Mutations at the interface of a minibinder with RuvC

The starting design is a 77-residue minibinder that rests its second and third helices against the crossover junction endodeoxyribonuclease RuvC. All structures and effects on binding described here are computed predictions, not measurements.

Target sequence: MIIMGLDPGIAACGYGIIHAKGTKLECLACGVLRTYSDESATKRLESIYQGVSNLISEFSPNTVAVESLFFAKNSKTAMKVGQAKGVLMLAAAHNNLEIFEYTPLQVKQGVCGYGSASKEQVQKMVKQILSLDKIPKPDDAADALAVSLCHSQAYRLRTRL

Starting design: DKGREEAVRQMFIKIVKGIIALIKRMLKETDDEDSIWHLNYLLFQSKFFLELLKENLVNEDESKEFVAYVTDHIAAQ

A model of the two together, with the target as the first chain:
């Protein structure tokens, strides 16, 4: 099963793609879809859509997981993240992919086993579970891999119930 | 109190070592692919948490939360 994890944002959208096969978890790709502030909002959203569509075409994920914006501190920031998330969801829908949402606390729980885990602890666990040479940079890539790992565990638990 | 905190930390080290031993025993007795996958995942998490305890990087509340989490997931196997 191939899982694409996404950490939505208009300036930077993190992605992490893993292969869950048998007892093994393997990182296929991770990185960031970047847009730039000198582009119009429409062009930035188009770039995010096309970038995710290209990743779906290349890696053929079976499912998509996104980190939900559970709590917005700034309505302007929340709207921009919501727009980026909507574009990601649309790209997945056009490819007939199921989308699953996880809160930041659910991601920490699924990766480390406790919701109060620090960002550093989550990143170290991502490195260890996926047998990576180093913690991925930028942080958006590591965060997206964490979403994918969380989903891999949650998906197996759902199929056993 | 630092003396109490150290005693609690040593208690959780013993508990998590016991959980690791239990998971390893279950892996020897389990032939279901999904259970094997999930038990290996819990084993990674437990070994990582044990290292955090040894390095004194987690507190009592975090340790209680982890033990509750891992025991619930073991029970679901």
């Amino acid at each position: 099963m191939i899982i694409m994890g996404l950490d939505p944002g208009i300036a930077a959208c993190g992605y992490g793609i893993i292969h869950a096969k048998g007892t093994k978890l393997e990182c296929l790709a991770c990185g960031v879809l970047r847009t730039y502030s000198d582009e119009s909002a429409t062009k930035r959203l188009e770039s995010i859509y096309q970038g995710v569509s290209n990743l779906i075409s290349e890696f053929s994920p079976n499912t998509v997981a996104v980190e939900s914006l559970f709590f917005a501190k700034n309505s302007k920031t929340a709207m921009k993240v919501g727009q980026a998330k909507g574009v990601l969801m649309l790209a997945a829908a056009h490819n007939n992919l199921e989308i699953f949402e996880y809160t930041p606390l659910q991601v920490k729980q699924g990766v480390c086993g406790y919701g109060s885990a620090s960002k550093e602890q989550v990143q170290k666990m991502v490195k260890q579970i996926l047998s990576l040479d180093k913690i991925p940079k930028p942080d958006d890539a590591a965060d997206a891999l964490a979403v994918s790992l969380c989903h891999s565990q949650a998906y197996r638990l759902r199929t056993r119930l | 109190d630092k003396g109490r905190e150290e005693a609690v930390r040593q208690m959780f080290i013993k508990i998590v070592k016991g959980i690791i031993a239990l998971i390893k025993r279950m892996l020897k007795e389990t032939d279901d692919e999904d259970s094997i996958w999930h038990l290996n995942y819990l084993l990674f998490q437990s070994k990582f948490f044990l290292e955090l305890l040894k390095e004194n990087l987690v507190n009592e509340d975090e340790s209680k939360e982890f033990v509750a989490y891992v025991t619930d997931h073991i029970a679901a196997q």

On binder helix 2, W37 lies against the target's T23, L25, S152, Q153 and R156. Binder Y41 and Q45 hydrogen bond to the target backbone around G110, while F44 and F48 cover the target helix that runs through M125 and I129. Binder helix 3 follows the target loop from G113 to S116, and binder D32 and D34 form salt bridges with target R160 and R156, respectively. Each step mutates the running best, initially this design.

Step 1. H to I at position 38 appears, in the prediction, to impair binding. The histidine rests against target L157, whereas the variant cannot be placed reliably on RuvC. A beta-branched side chain may suit this helical position poorly, but there are no new contacts to confirm that.

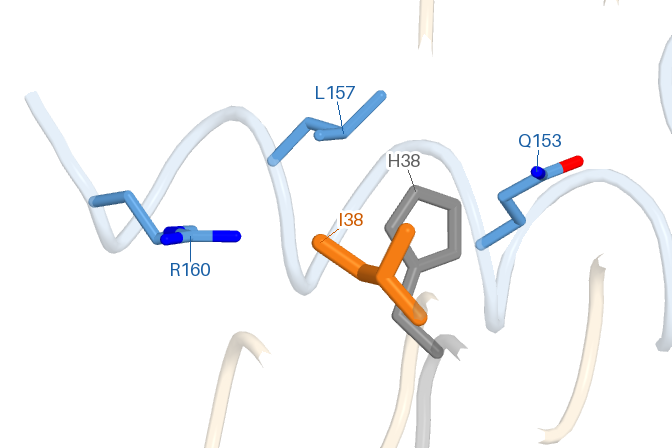
H to I at binder position 38, with the old side chain in gray, the new one in orange, and target Q153, L157 and R160 in blue. Each close-up shows one of several predicted models, with close polar atoms joined by dashes; some don't hold up in repeat predictions, and the text doesn't count them.

Step 2. F to M at position 48 with H to F at position 73 is predicted to be unfavorable for binding. Beforehand, F48 covers target K124, M125 and Q128, and H73 touches target L157. The variant has no dependable binding geometry, and either mutation could be responsible.

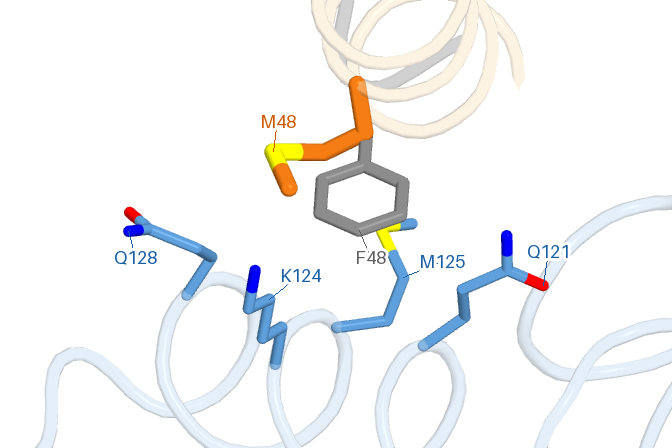
F to M at position 48, beside target Q121, K124, M125 and Q128.

Step 3. The variant with E to S at position 65 is computed to be affinity-preserving. The glutamate lies against target Y114 and hydrogen bonds to S116 and the G115 backbone, while serine only grazes this loop. Binder E62 picks up a bond to target S116 and binder V58 meets Y114, which may compensate. The mutation is not carried forward.

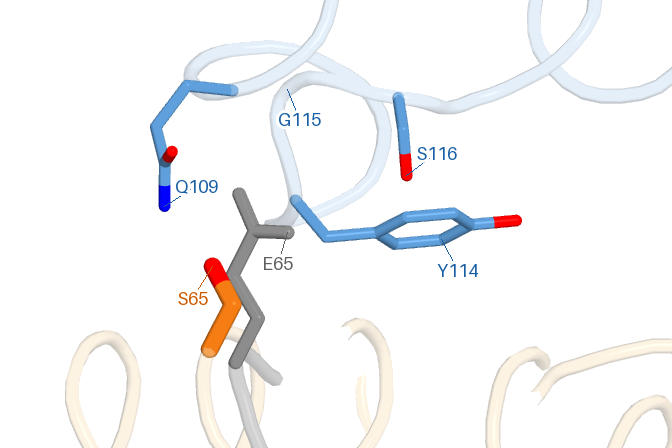
E to S at position 65, beside target Q109, Y114, G115 and S116.

Step 4. The predicted consequence of Y to M at position 69 is weakened binding. The tyrosine sits against target Q109 and G113 and hydrogen bonds to Q153. The variant's placement is uncertain, so it is only an inference that a flat ring suits this surface better than a flexible chain.

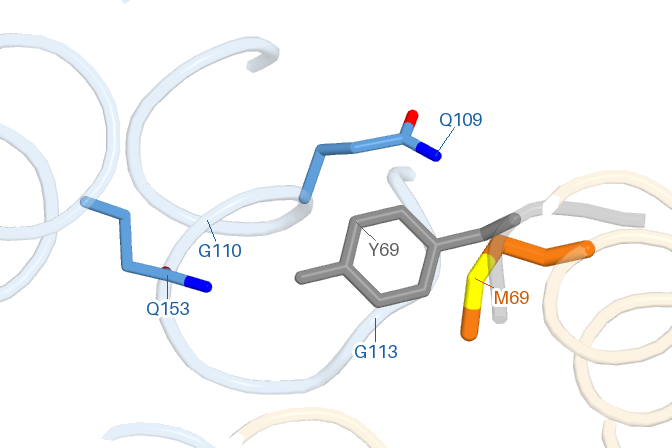
Y to M at position 69, beside target Q109, G110, G113 and Q153.

Step 5. Against the running best, the variant with H to M at position 73 roughly ties on predicted affinity. Methionine keeps the contact with target L157 and also reaches Q153, suggesting that the imidazole ring is dispensable here. The running best is unchanged.

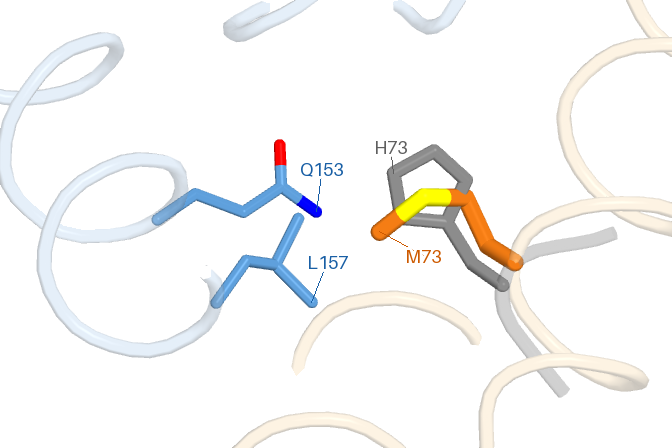
H to M at position 73, beside target Q153 and L157.

Step 6. After Y to R at position 41 and F to V at position 48, the modelled interface is plausibly less stable. Y41 normally contacts target L25, I129 and Q153 and bonds to the G110 backbone, while F48 covers target M125 and its neighbors. No trustworthy arrangement emerges for the variant. A charge beside nonpolar residues and a smaller side chain at position 48 could each contribute.

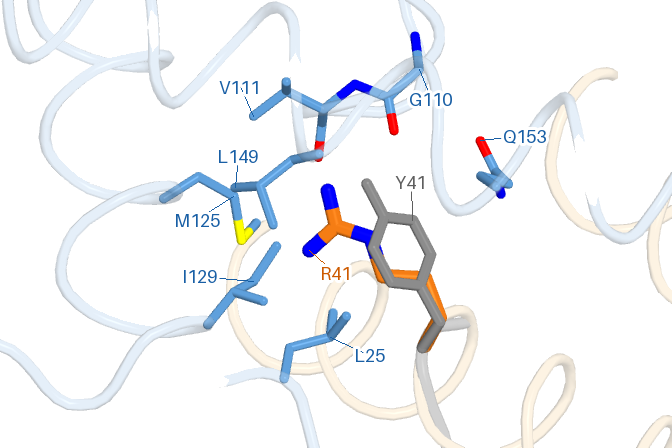
Y to R at position 41, overlaid on the earlier design's pose near target L25, G110, I129 and Q153.

Step 7. H to N at position 38 with E to L at position 65 appears to impair predicted binding. The original residues touch target L157 and the Y114 to S116 loop, respectively, and the variant's contacts cannot be assigned. Step 3 suggests that the glutamate is dispensable, but the cost could come from introducing either leucine or asparagine.

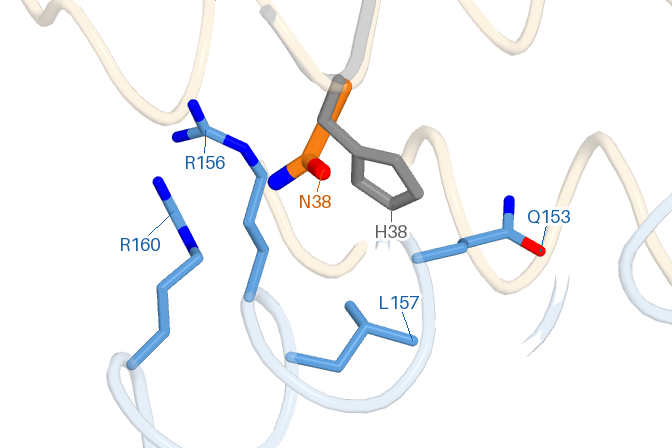
H to N at position 38, beside target Q153, R156, L157 and R160.

Step 8. F to R at position 48 with L to I at position 52 is computed to be unfavorable for binding. F48 lies over target K124, M125 and Q128, whereas L52 only brushes target Y114 and Q121. Arginine near K124 could be repelled, but the variant is not reliably docked and neither mutation is isolated.

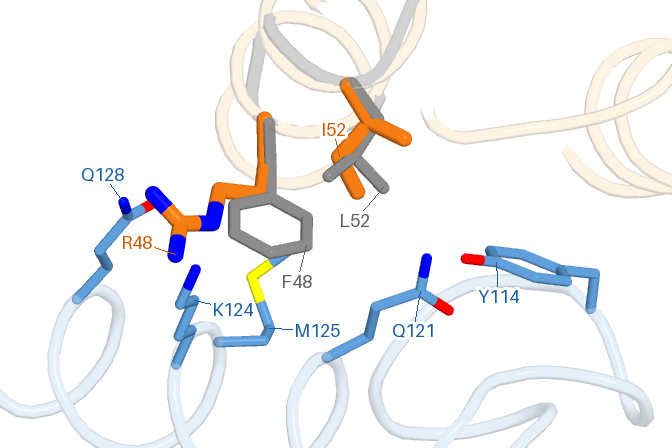
F to R at position 48 and L to I at position 52, overlaid on the earlier design's pose near target Y114, Q121, K124, M125 and Q128.

Step 9. The variant with F to V at position 49 and Y to N at position 69 is predicted to be affinity-lowering. It removes the rings that meet target Y114 and target Q109 and G113, respectively, and its position on RuvC is unresolved. The result agrees with step 4 on the value of Y69 but leaves the share of F49 unknown.

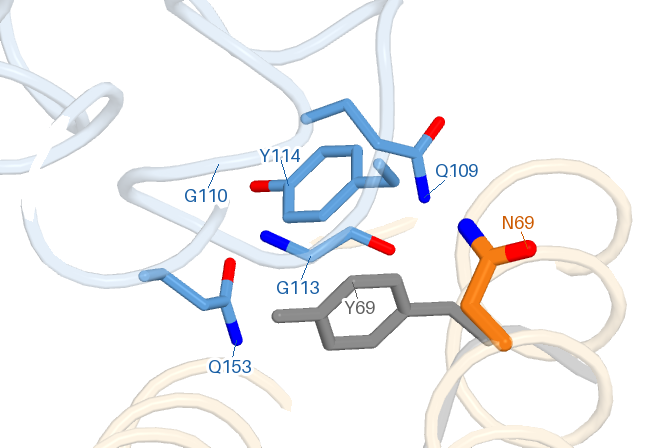
Y to N at position 69, overlaid on the earlier design's pose near target Q109, G113, Y114 and Q153.

Step 10. The predicted consequence of W to R at position 37 is greatly strengthened binding. Arginine gives up the tryptophan's contacts with target S152, Q153 and R156, lies along A20, T23, K24 and L25, and hydrogen bonds to the G22 backbone. Its long chain and donor-rich tip probably suit this turn between strands. Elsewhere, binder E33, Y41 and V58 gain packing, while binder H38 leaves target L157, binder F48 leaves target Q128, and binder Y69 loses its bond to target Q153. This variant becomes the running best.

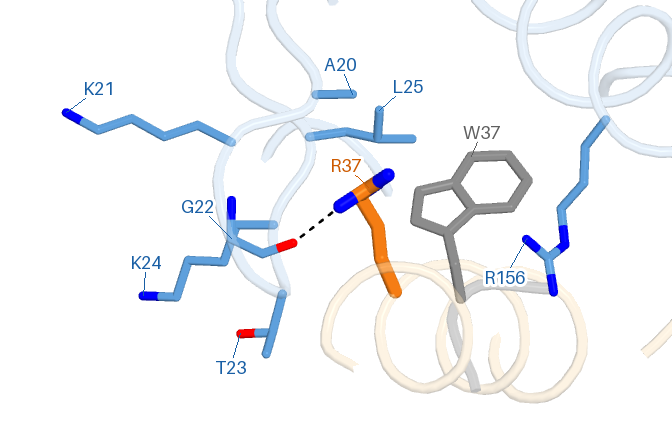
W to R at position 37, beside target A20 through L25 and R156.

Step 11. Against the running best, the variant with Y to Q at position 41 and F to L at position 48 loses heavily on predicted affinity. Glutamine retains target I129 but loses L25, L149, Q153 and the bond to the G110 backbone. Leucine keeps target M125 and exchanges Q121 for K124. The contacts point toward position 41, although the pair does not separate the effects.

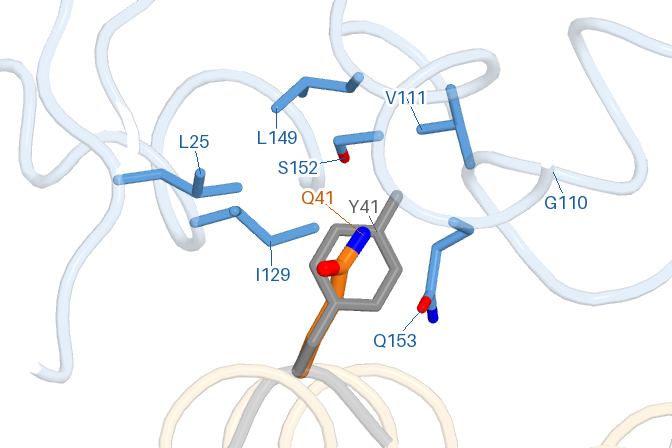
Y to Q at position 41, beside target L25, G110, I129, L149 and Q153.

Step 12. After Y to G at position 41, the modelled interface is plausibly far less stable. Glycine scarcely reaches target Q153, and the tyrosine's packing and backbone hydrogen bond disappear. This single mutation isolates the importance of Y41. The vacated space is the likely cause, perhaps compounded by glycine's low helix propensity.

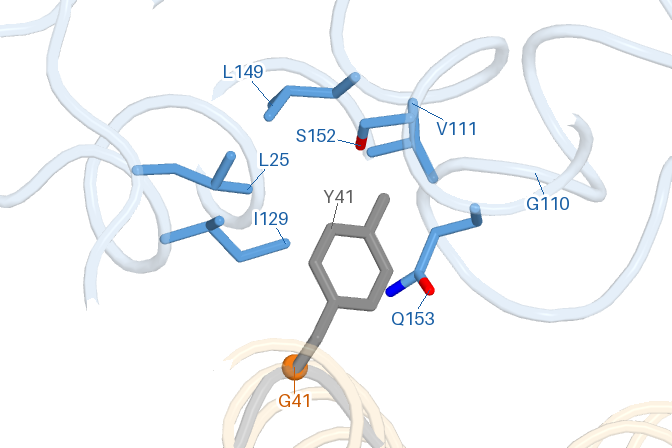
Y to G at position 41, beside target L25, G110, I129, L149 and Q153.

Step 13. Q to L at position 45 appears to impair predicted binding severely. Glutamine hydrogen bonds to the backbone of target G110 and V111, whereas leucine simply rests against C112. A nonpolar side chain probably leaves those backbone groups covered but without a partner.

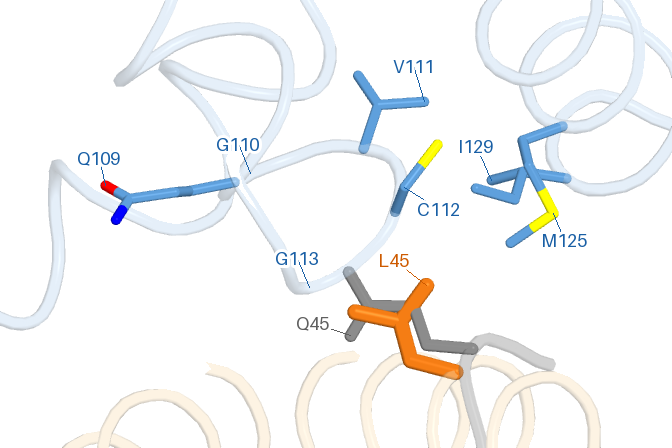
Q to L at position 45, beside target G110, V111 and C112.

Step 14. F to L at position 44 with D to I at position 72 is predicted to be favorable for binding. Leucine preserves the phenylalanine's contact with target I129, and isoleucine settles against target L157, which the aspartate hardly reaches. The new hydrophobic contact is a reasonable explanation, but neither mutation is tested alone. Both join R37 in the running best.

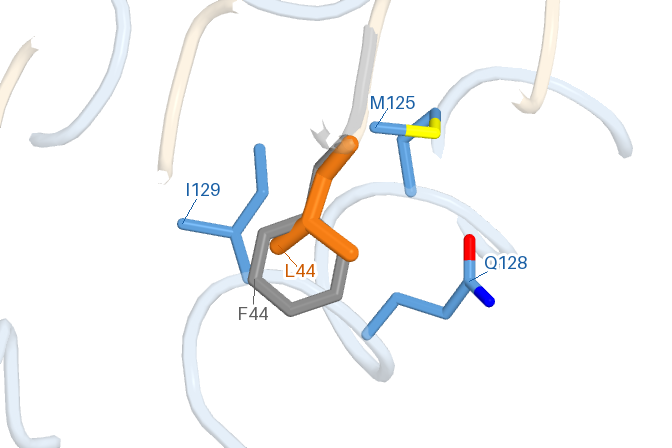
F to L at position 44, beside target M125, Q128 and I129.

Step 15. The variant with I to D at position 36 and Q to W at position 45 is computed to be strongly affinity-lowering. Aspartate still touches target T23. Tryptophan spreads over target G110 to G113 and keeps a backbone bond to V111, but loses the one to G110. As in step 13, packing may be a poor substitute for the glutamine's bonding, though the new charge at position 36 may also matter.

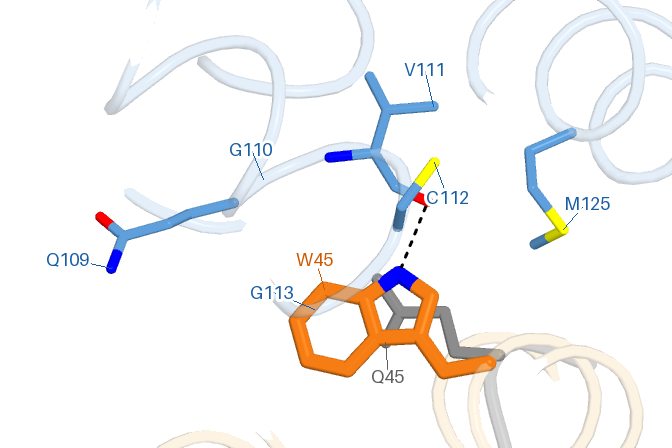
Q to W at position 45, beside target Q109 through G113 and M125.

Step 16. The predicted consequence of H to M at position 38 is roughly preserved binding. In the running best, the histidine hydrogen bonds to target Q153 and R156 and leans on R156. Methionine packs against both without those bonds, and new polar contacts, including a salt bridge from binder D32 to target R156, may offset the loss. The mutation is not retained.

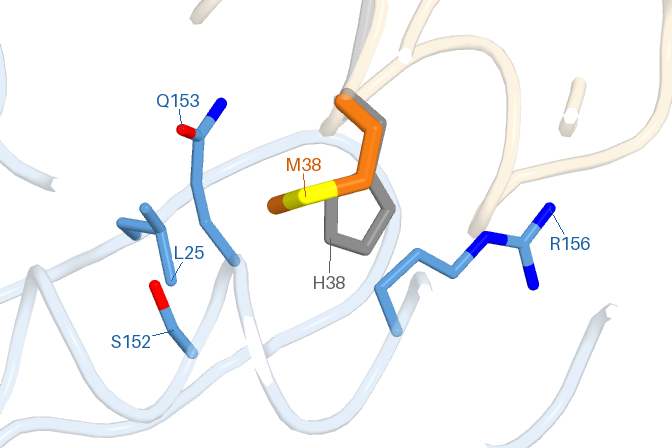
H to M at position 38, beside target L25, S152, Q153 and R156.

The best design overall is the variant from step 14, which carries W to R at position 37, F to L at position 44 and D to I at position 72. It ranks far above the starting design in predicted binding, and its interface is modelled with confidence.

Final design: DKGREEAVRQMFIKIVKGIIALIKRMLKETDDEDSIRHLNYLLLQSKFFLELLKENLVNEDESKEFVAYVTIHIAAQ

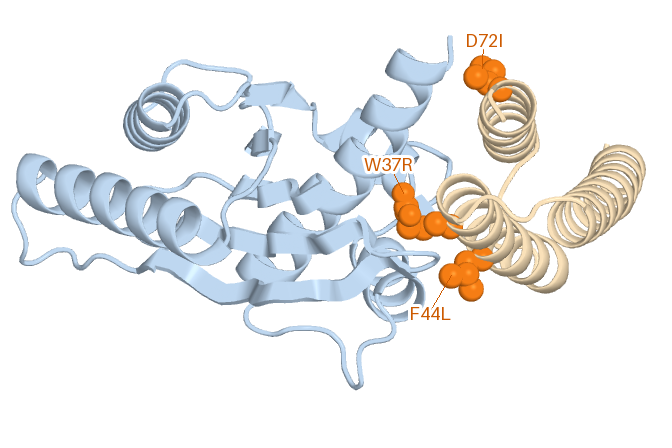
The final complex, with the target in pale blue, the binder in pale orange, and side chains that differ from the start as orange spheres.

The predictions favor a binder anchored by positions 37, 41 and 45 of helix 2. Arginine at 37 follows the target's A20 to L25 segment and bonds to its backbone. Tyrosine at 41 combines packing against target L25 and I129 with a bond to the G110 backbone, and glutamine at 45 supplies an amide for the backbone of target G110 and V111.

Around these anchors, the predictions favor tyrosine at binder position 69 and the pairing of leucine at 44 with isoleucine at 72, facing target I129 and L157. Keeping binder F48 and F49 is prudent, although they are replaced only alongside other mutations. Serine at 65 and methionine at 38 or 73 are tolerated in the designs where they are tried. The changes to avoid are shrinking position 41, putting a hydrophobic residue at 45, removing the ring at 69 and, at least in the starting design, placing isoleucine at 38.